# Nanobody substitutions against an FDX-ACB domain-containing protein

The nanobody covered a surface of helices and loops on an FDX-ACB domain-containing protein from the Parcubacteria group, where exposed hydrophobic side chains lay among charged ones. All structures and effects described here came from comparing computed models, and none was measured.

Target sequence, possibly a single domain of the protein: MTKLVVDIKQEIIAIGCELHIDCVDELIQDGSKYSSLWGANIYPDKKIDFVSLINIRPKENNRSMEIQDEKIKEKVKNIIEKLLF

Starting nanobody: EVQLVESGGGVVQPGGSLRLSCAASGFTSDDDFMYWYRQAAGIERELIAAITRGGATDYVDSVKGRFTISRDNSENTMYLQMNSLRAEDTGLYYCARQDLAELLAGGPMYLIWGQGTLVTVSS

Predicted starting complex, target first:
């Protein structure tokens, strides 16, 4: 399992962090906004899950570690597949 | 005005346990991430565990299954339960806090730090 964070606005990825927040830090230093950043994981069989503590933002209607907005989940999936697969 | 104060460090034998505390004060926002970092001599400070206000957690592989991060929001205190301690766990342990509302509003990733509490694991 490899942790990554996707900027869905700029369509870029930070990958290989030990915790998702480390990838967030790299992306913010590169000019990303946190509101565009979503955490995910990839597996050796190219399986993707959308689970990270950074996805929890109750005031923006994400109350779980999983991305709850299906449009955001689809954007994250598509960017991962385009850039990494 | 914003302060984090760590306590609970000490000297233990390998296989031993310690519980660290981080007392927080002066914060005006309820939304945050809180973290434990550690620093061995001559090495950069490393993030080892993270917790949300709602209690979701994550850990680096080197401590997963041995360390448990938790928080008591009514006491404004975060904890690190460290079990099965090893010599390589020796170091200065810091708590840190990130205001989530500021981060979502486009602010920088700015951490407020404690002063650290020393953990020594020696035979």
């Amino acid at each position: 399992m490899t942790k990554l964070v996707v900027d869905i606005k700029q369509e870029i990825i930070a990958i290989g962090c030990e915790l998702h927040i480390d990838c967030v830090d790299e992306l913010i230093q590169d000019g990303s906004k946190y509101s565009s950043l979503w955490g995910a994981n990839i597996y050796p069989d190219k399986k993707i899950d959308f689970v990270s503590l950074i996805n929890i933002r109750p005031k923006e209607n994400n109350r779980s570690m999983e991305i709850q907005d299906e449009k955001i989940k689809e954007k994250v999936k598509n960017i991962i597949e385009k850039l990494l697969f | 005005e914003v302060q984090l104060v760590e306590s609970g460090g000490g000297v233990v034998q390998p296989g031993g346990s310690l519980r660290l505390s981080c007392a927080a004060s002066g914060f005006t926002s309820d939304d945050d991430f809180m973290y434990w970092y550690r620093q061995a001599a001559g090495i950069e400070r490393e993030l080892i565990a993270a917790i949300t206000r709602g209690g979701a957690t994550d850990y680096v592989d080197s401590v997963k299954g041995r360390f448990t991060i938790s928080r008591d929001n009514s006491e404004n205190t975060m904890y690190l339960q460290m079990n099965s301690l090893r010599a390589e766990d020796t170091g200065l342990y810091y708590c840190a806090r990130q205001d989530l509302a500021e981060l979502l509003a486009g602010g920088p990733m700015y951490l407020i730090w404690g002063q650290g509490t020393l953990v020594t694991v020696s035979s």

Numbering is sequential along each chain and follows no antibody scheme. Initially, the binder's CDR1 loop rested on target Ile21, and CDR2 on Leu19, Leu53 and Met65. The framework met target Glu18 and Leu19, while CDR3 covered Tyr34, Arg57, Glu60 and the helix from Ile21 to Ile28. Each round started from the best design so far and was compared with it.

1. F33L, in CDR1, was predicted to be harmful and was dropped. Binder Phe33 had rested against target Ile21, whereas leucine met Leu53 instead. The smaller side chain may have filled this hydrophobic space less well than the flat ring.

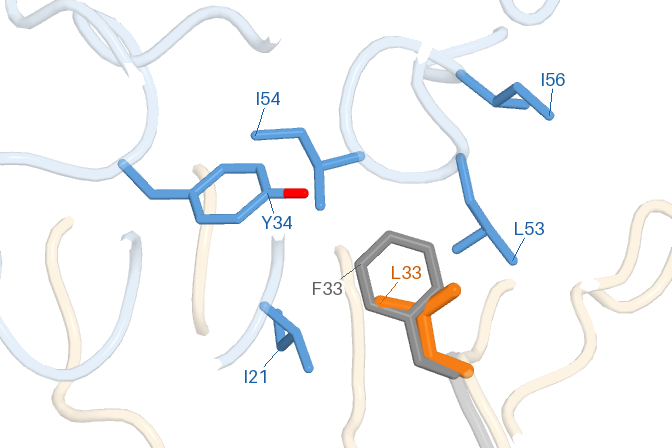
F33L is shown with the old side chain in gray, the new one in orange and target residues, including Ile21 and Leu53, in blue. Here and below, any dashes link polar atoms that lie close in one sampled model; only those that persist from model to model count as bonds in the text.

2. With F33Y, the modelled interface deteriorated. Phenylalanine had contacted target Ile21, but the tyrosine variant could not be placed reliably on the target. The only chemical difference was a hydroxyl, which may have been too bulky or polar for the site.

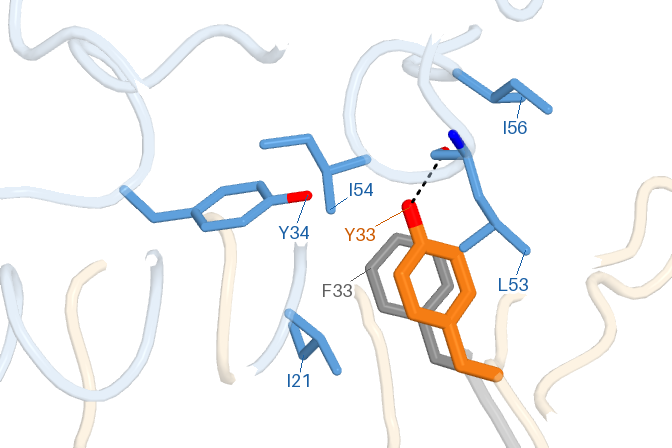
F33Y is shown with target Ile21, Tyr34, Leu53, Ile54 and Ile56.

3. I51W, in CDR2, was predicted to be very harmful. Binder Ile51 had only grazed target Leu53, and tryptophan left the complex uncertain. This position usually faces a nanobody's core, so a large ring may have distorted the base of the loop.

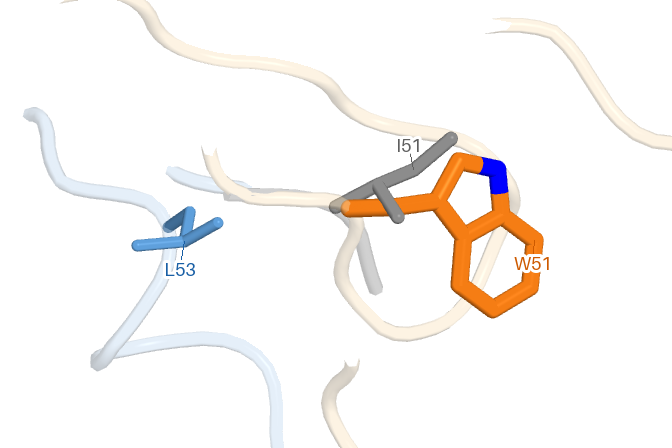
I51W is overlaid on the earlier design's pose beside target Leu53.

4. E102R, in CDR3, improved the modelled interface and was carried forward. Neither glutamate nor arginine held a consistent contact with the target, so the contacts did not explain the gain. A more positive loop might have suited the acidic residues on this face.

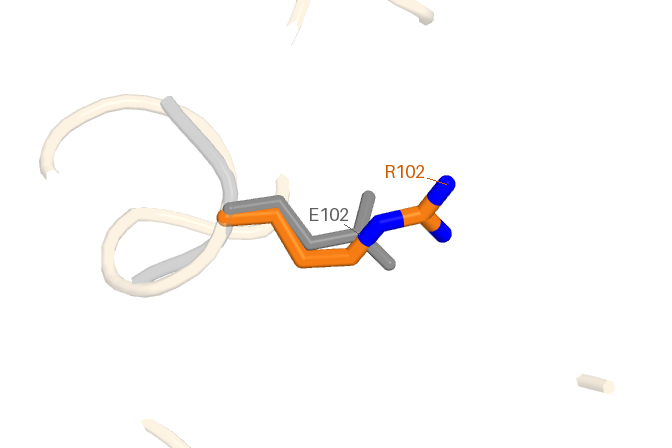
E102R is shown with no target residue near enough to be drawn.

5. A50G+D58I made the modelled interface deteriorate sharply. In CDR2, Ala50 had brushed target Leu19 and Leu53, and Asp58 had lain against Leu19. The variant had no dependable placement. Added flexibility or the lost carboxylate could have been responsible, but the pair did not separate them.

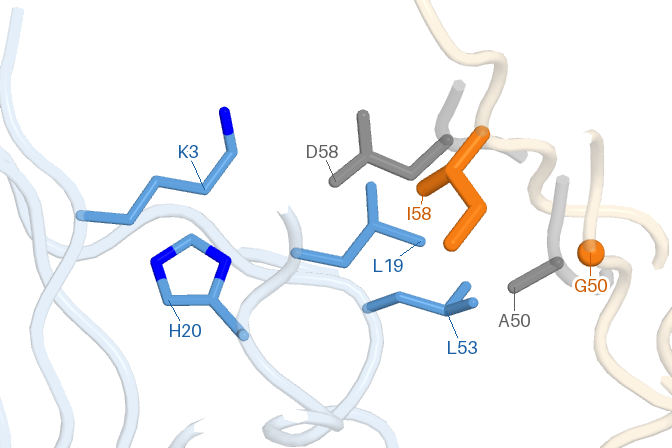
A50G+D58I is shown with target Lys3, Leu19, His20 and Leu53.

6. D58Y alone was predicted to be strongly harmful. Aspartate had contacted target Leu19, while the tyrosine variant's position on the target was unresolved. Although an aromatic ring can pack well against leucine, this site seemed to prefer a smaller or acidic side chain.

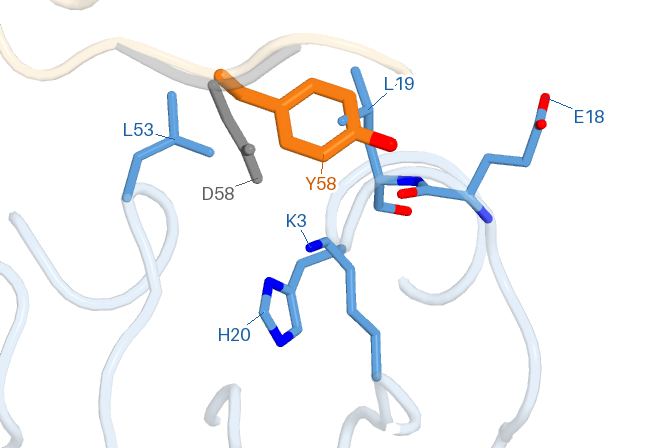
D58Y is laid onto the earlier pose near target Lys3, Leu19, His20 and Leu53.

7. With T52S+D58E, the modelled interface improved greatly, and both substitutions were kept. Binder Glu58 retained the contact with target Leu19 and added packing against His20 and Leu53. It also formed hydrogen bonds to the backbones of those two residues and the side chains of target His20 and Ser52. Binder Thr52 had packed against target Leu53, whereas serine only skimmed Leu53 and Ile56, and binder Phe33 lost its contact with target Ile21. Glutamate's extra methylene plausibly brought the carboxylate within reach of new partners, although neither substitution was tested alone.

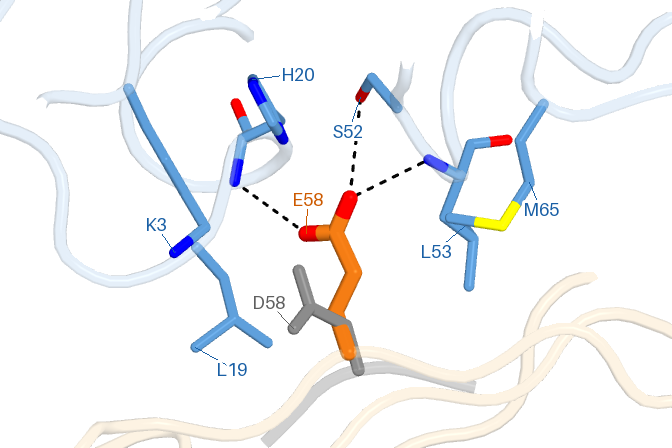
D58E is shown with target Lys3, Leu19, His20, Ser52, Leu53 and Met65.

8. I51L+L103P was predicted to be very harmful. Binder Ile51 had lightly touched target Leu53, and Leu103 in CDR3 had leaned on target Tyr34. No trustworthy complex emerged. Proline restricts the backbone and might have bent CDR3, but the change in CDR2 could also have contributed.

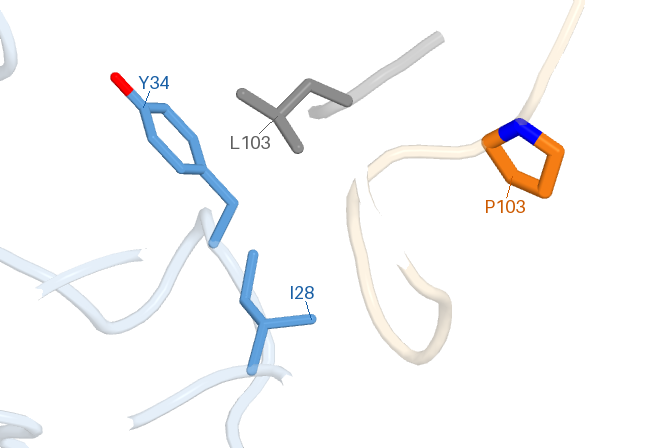
L103P is superimposed on the earlier pose with target Ile28 and Tyr34.

9. After E58L+Y59T, the modelled interface deteriorated severely. Binder Tyr59 had made only glancing contact with target Glu18 and Leu19, while Glu58 had supplied hydrogen bonds that a leucine side chain cannot form. Their loss was a plausible cause, though the variant's placement was uncertain and both residues had changed.

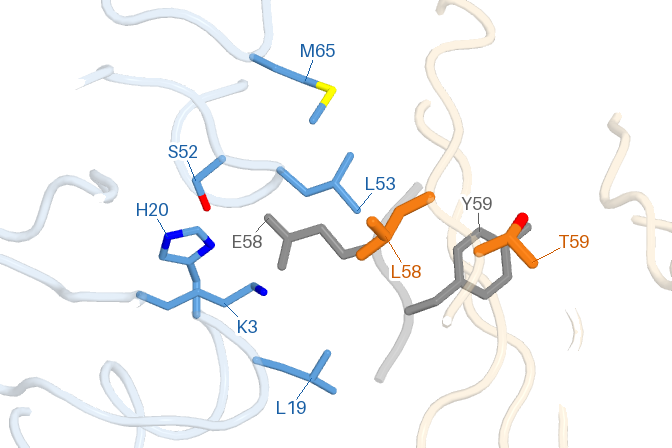
E58L+Y59T is shown near target Leu19, His20, Ser52 and Leu53.

10. A101Q+L103Y, both in CDR3, was predicted to be highly harmful. Binder Ala101 had no stable partner on the target, while Leu103 had sat against target Tyr34. With both side chains enlarged, the model gave no reliable arrangement from which to read new contacts.

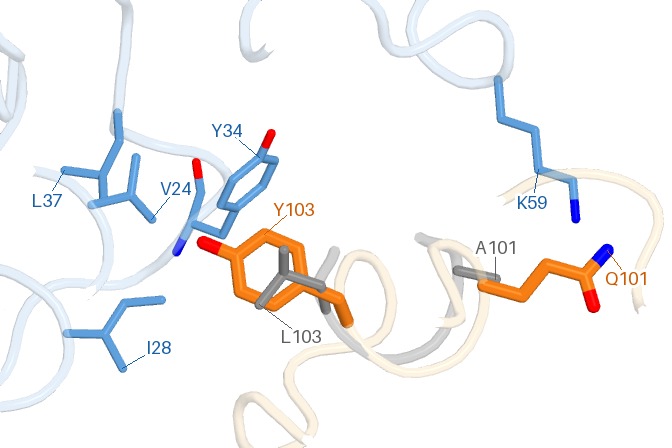
A101Q+L103Y is overlaid on the earlier pose near target Val24, Ile28 and Tyr34.

11. L103Y by itself made the modelled interface deteriorate sharply. Leucine's packing against target Tyr34 again gave way to an uncertain complex, so tyrosine was damaging even without A101Q. The space there may have suited a compact aliphatic group better than a long ring with a polar tip.

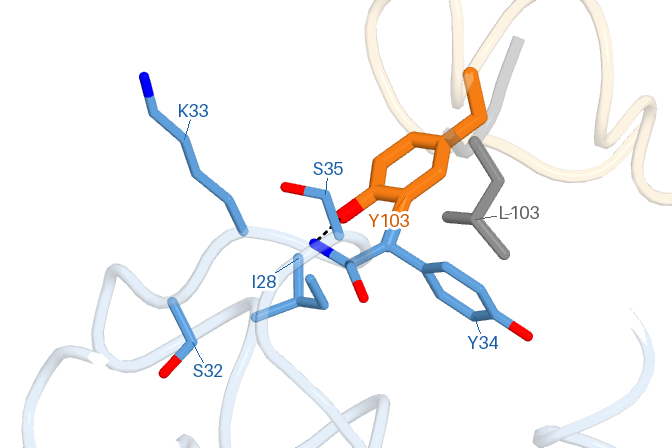
L103Y is shown with target Ile28, Ser32, Lys33, Tyr34 and Ser35.

12. E58K was predicted to be very harmful. Glutamate had hydrogen-bonded to target His20, Ser52 and Leu53, but the lysine variant found no convincing placement. Lysine reverses the charge and cannot accept hydrogen bonds through its charged tip, and nearby target Lys3 might also have repelled it.

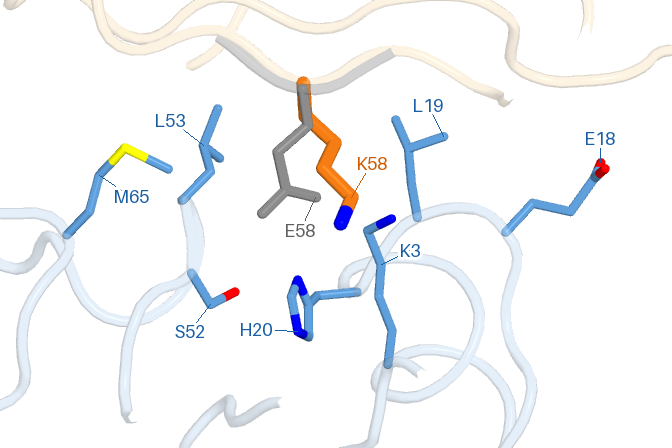
E58K is laid onto the earlier pose near target Lys3, His20, Ser52 and Leu53.

13. F33N caused a large deterioration of the modelled interface. By this stage binder Phe33 lay against target Leu53 and Ile54, and with asparagine the complex was poorly defined. Together with the leucine and tyrosine results, this suggested a preference for a wholly nonpolar ring.

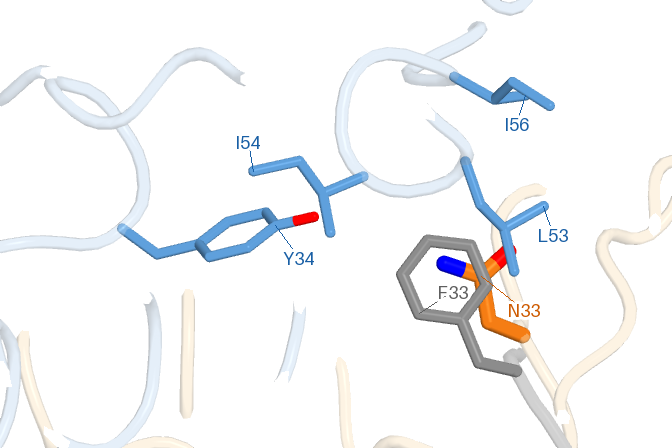
F33N is shown with target Tyr34, Leu53, Ile54 and Ile56.

14. S52G was predicted to be harmless but brought no clear gain, so serine stayed. Binder Ser52 had grazed target Leu53 and Ile56, and glycine kept only a faint contact with Leu53. The serine side chain therefore appeared to contribute little.

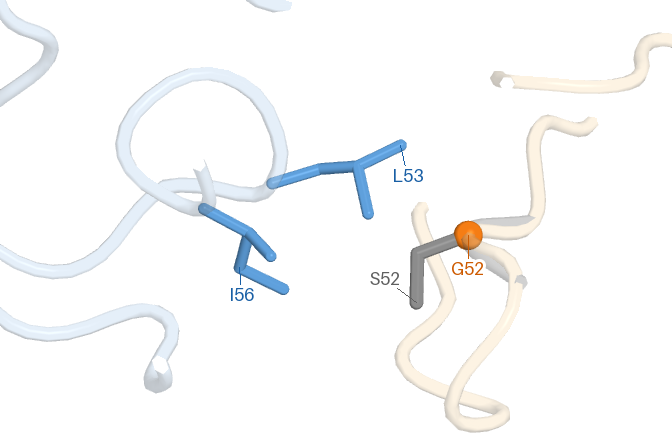
S52G is shown beside target Leu53 and Ile56.

15. With L104V, in CDR3, the modelled interface deteriorated greatly. Leucine had packed against target Tyr34 and Arg57, whereas valine scarcely reached Tyr34. Both side chains are hydrophobic, so the loss probably reflected valine's shorter reach or its branching close to the backbone.

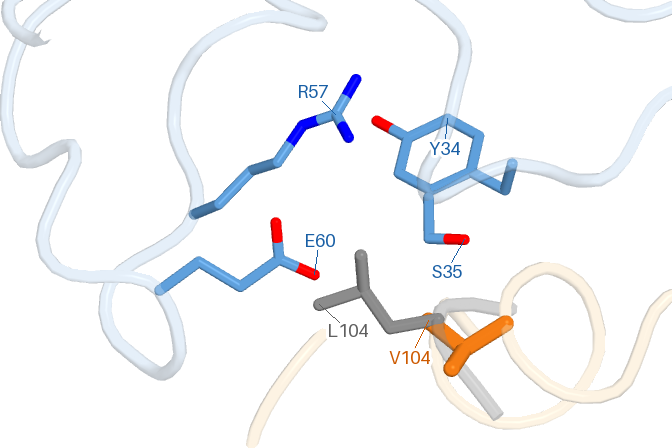
L104V is shown with target Tyr34, Ser35, Arg57 and Glu60.

16. Y35M+E58F was predicted to be strongly harmful. Binder Tyr35 had covered target Ile21, and Glu58 had hydrogen-bonded around target His20. The variant could not be positioned with confidence. The result matched the other losses of an acid at position 58, although methionine's share remained unknown.

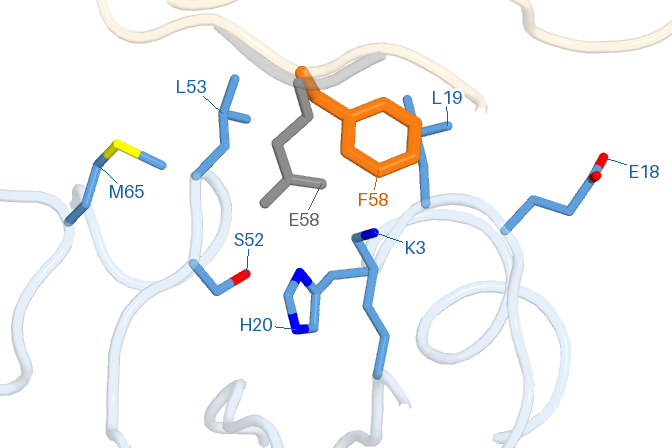
E58F is superimposed on the earlier pose near target Leu19, His20, Ser52 and Leu53.

17. Under Y35F+L100N, the modelled interface deteriorated severely. Binder Phe35 preserved tyrosine's contact with target Ile21, but Asn100 lost leucine's hold on target Tyr34. Elsewhere, binder Phe33 regained target Ile21, and binder Glu46 no longer lay near the like charge of target Glu18. The lost packing at position 100 seemed the likelier cause, though a role for the Tyr35 hydroxyl was not excluded.

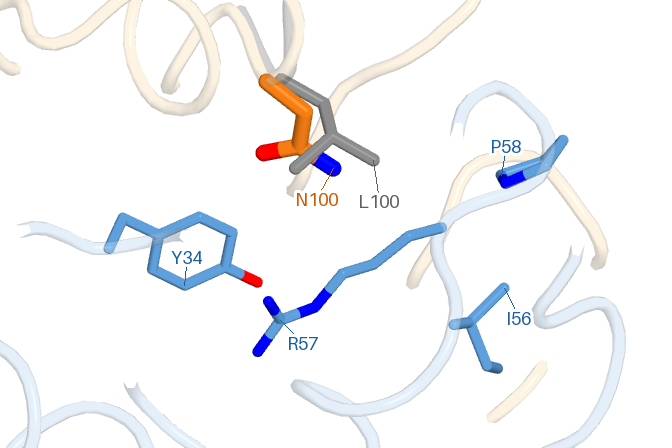
L100N is shown with target Tyr34, Ile56, Arg57 and Pro58.

18. T57W, in CDR2, was predicted to be helpful and was kept. Threonine and tryptophan both made only marginal contact with target Leu53 and Met65, so the contacts left the improvement unexplained.

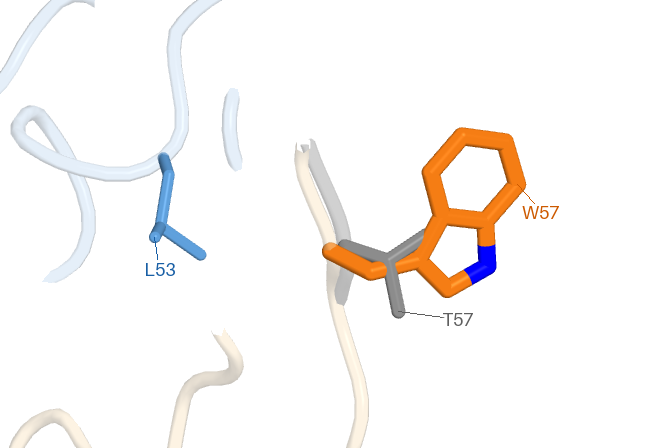
T57W is shown beside target Leu53.

The best design overall carried T52S+T57W+D58E+E102R. Its interface was predicted with confidence and was greatly improved over that of the starting nanobody.

Final nanobody: EVQLVESGGGVVQPGGSLRLSCAASGFTSDDDFMYWYRQAAGIERELIAAISRGGAWEYVDSVKGRFTISRDNSENTMYLQMNSLRAEDTGLYYCARQDLARLLAGGPMYLIWGQGTLVTVSS

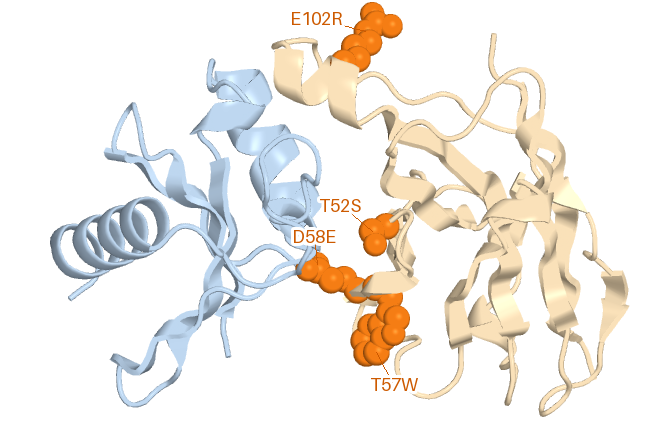
The final complex is shown with the target in pale blue, the binder in pale orange and side chains that differ from the start as orange spheres.

The predictions favored a largely hydrophobic interface with a polar anchor at binder position 58. In the final model, glutamate there packed against target Leu19, His20 and Leu53, and hydrogen-bonded to the His20 side chain and the backbones of His20 and Leu53. Binder Phe33 covered target Leu53 and Ile54, while the CDR3 leucines at 100, 103 and 104 gathered around target Tyr34. Binder Tyr35 and Met109 met target Ile21, and framework Leu47 and Val60 met Leu19, though none of these binder positions was varied alone.

For this surface, the models thus favored glutamate at binder position 58 together with a small residue at 52, phenylalanine at 33 and the CDR3 leucines left intact. They also preferred Trp57 and Arg102, for reasons the contacts did not reveal. The changes they argued against were tyrosine or lysine at 58, a smaller or more polar residue at 33, tryptophan at 51, tyrosine at 103 and valine at 104. Nonpolar residues at 58, asparagine at 100 and proline at 103 also appeared unfavorable, but were seen only in paired substitutions.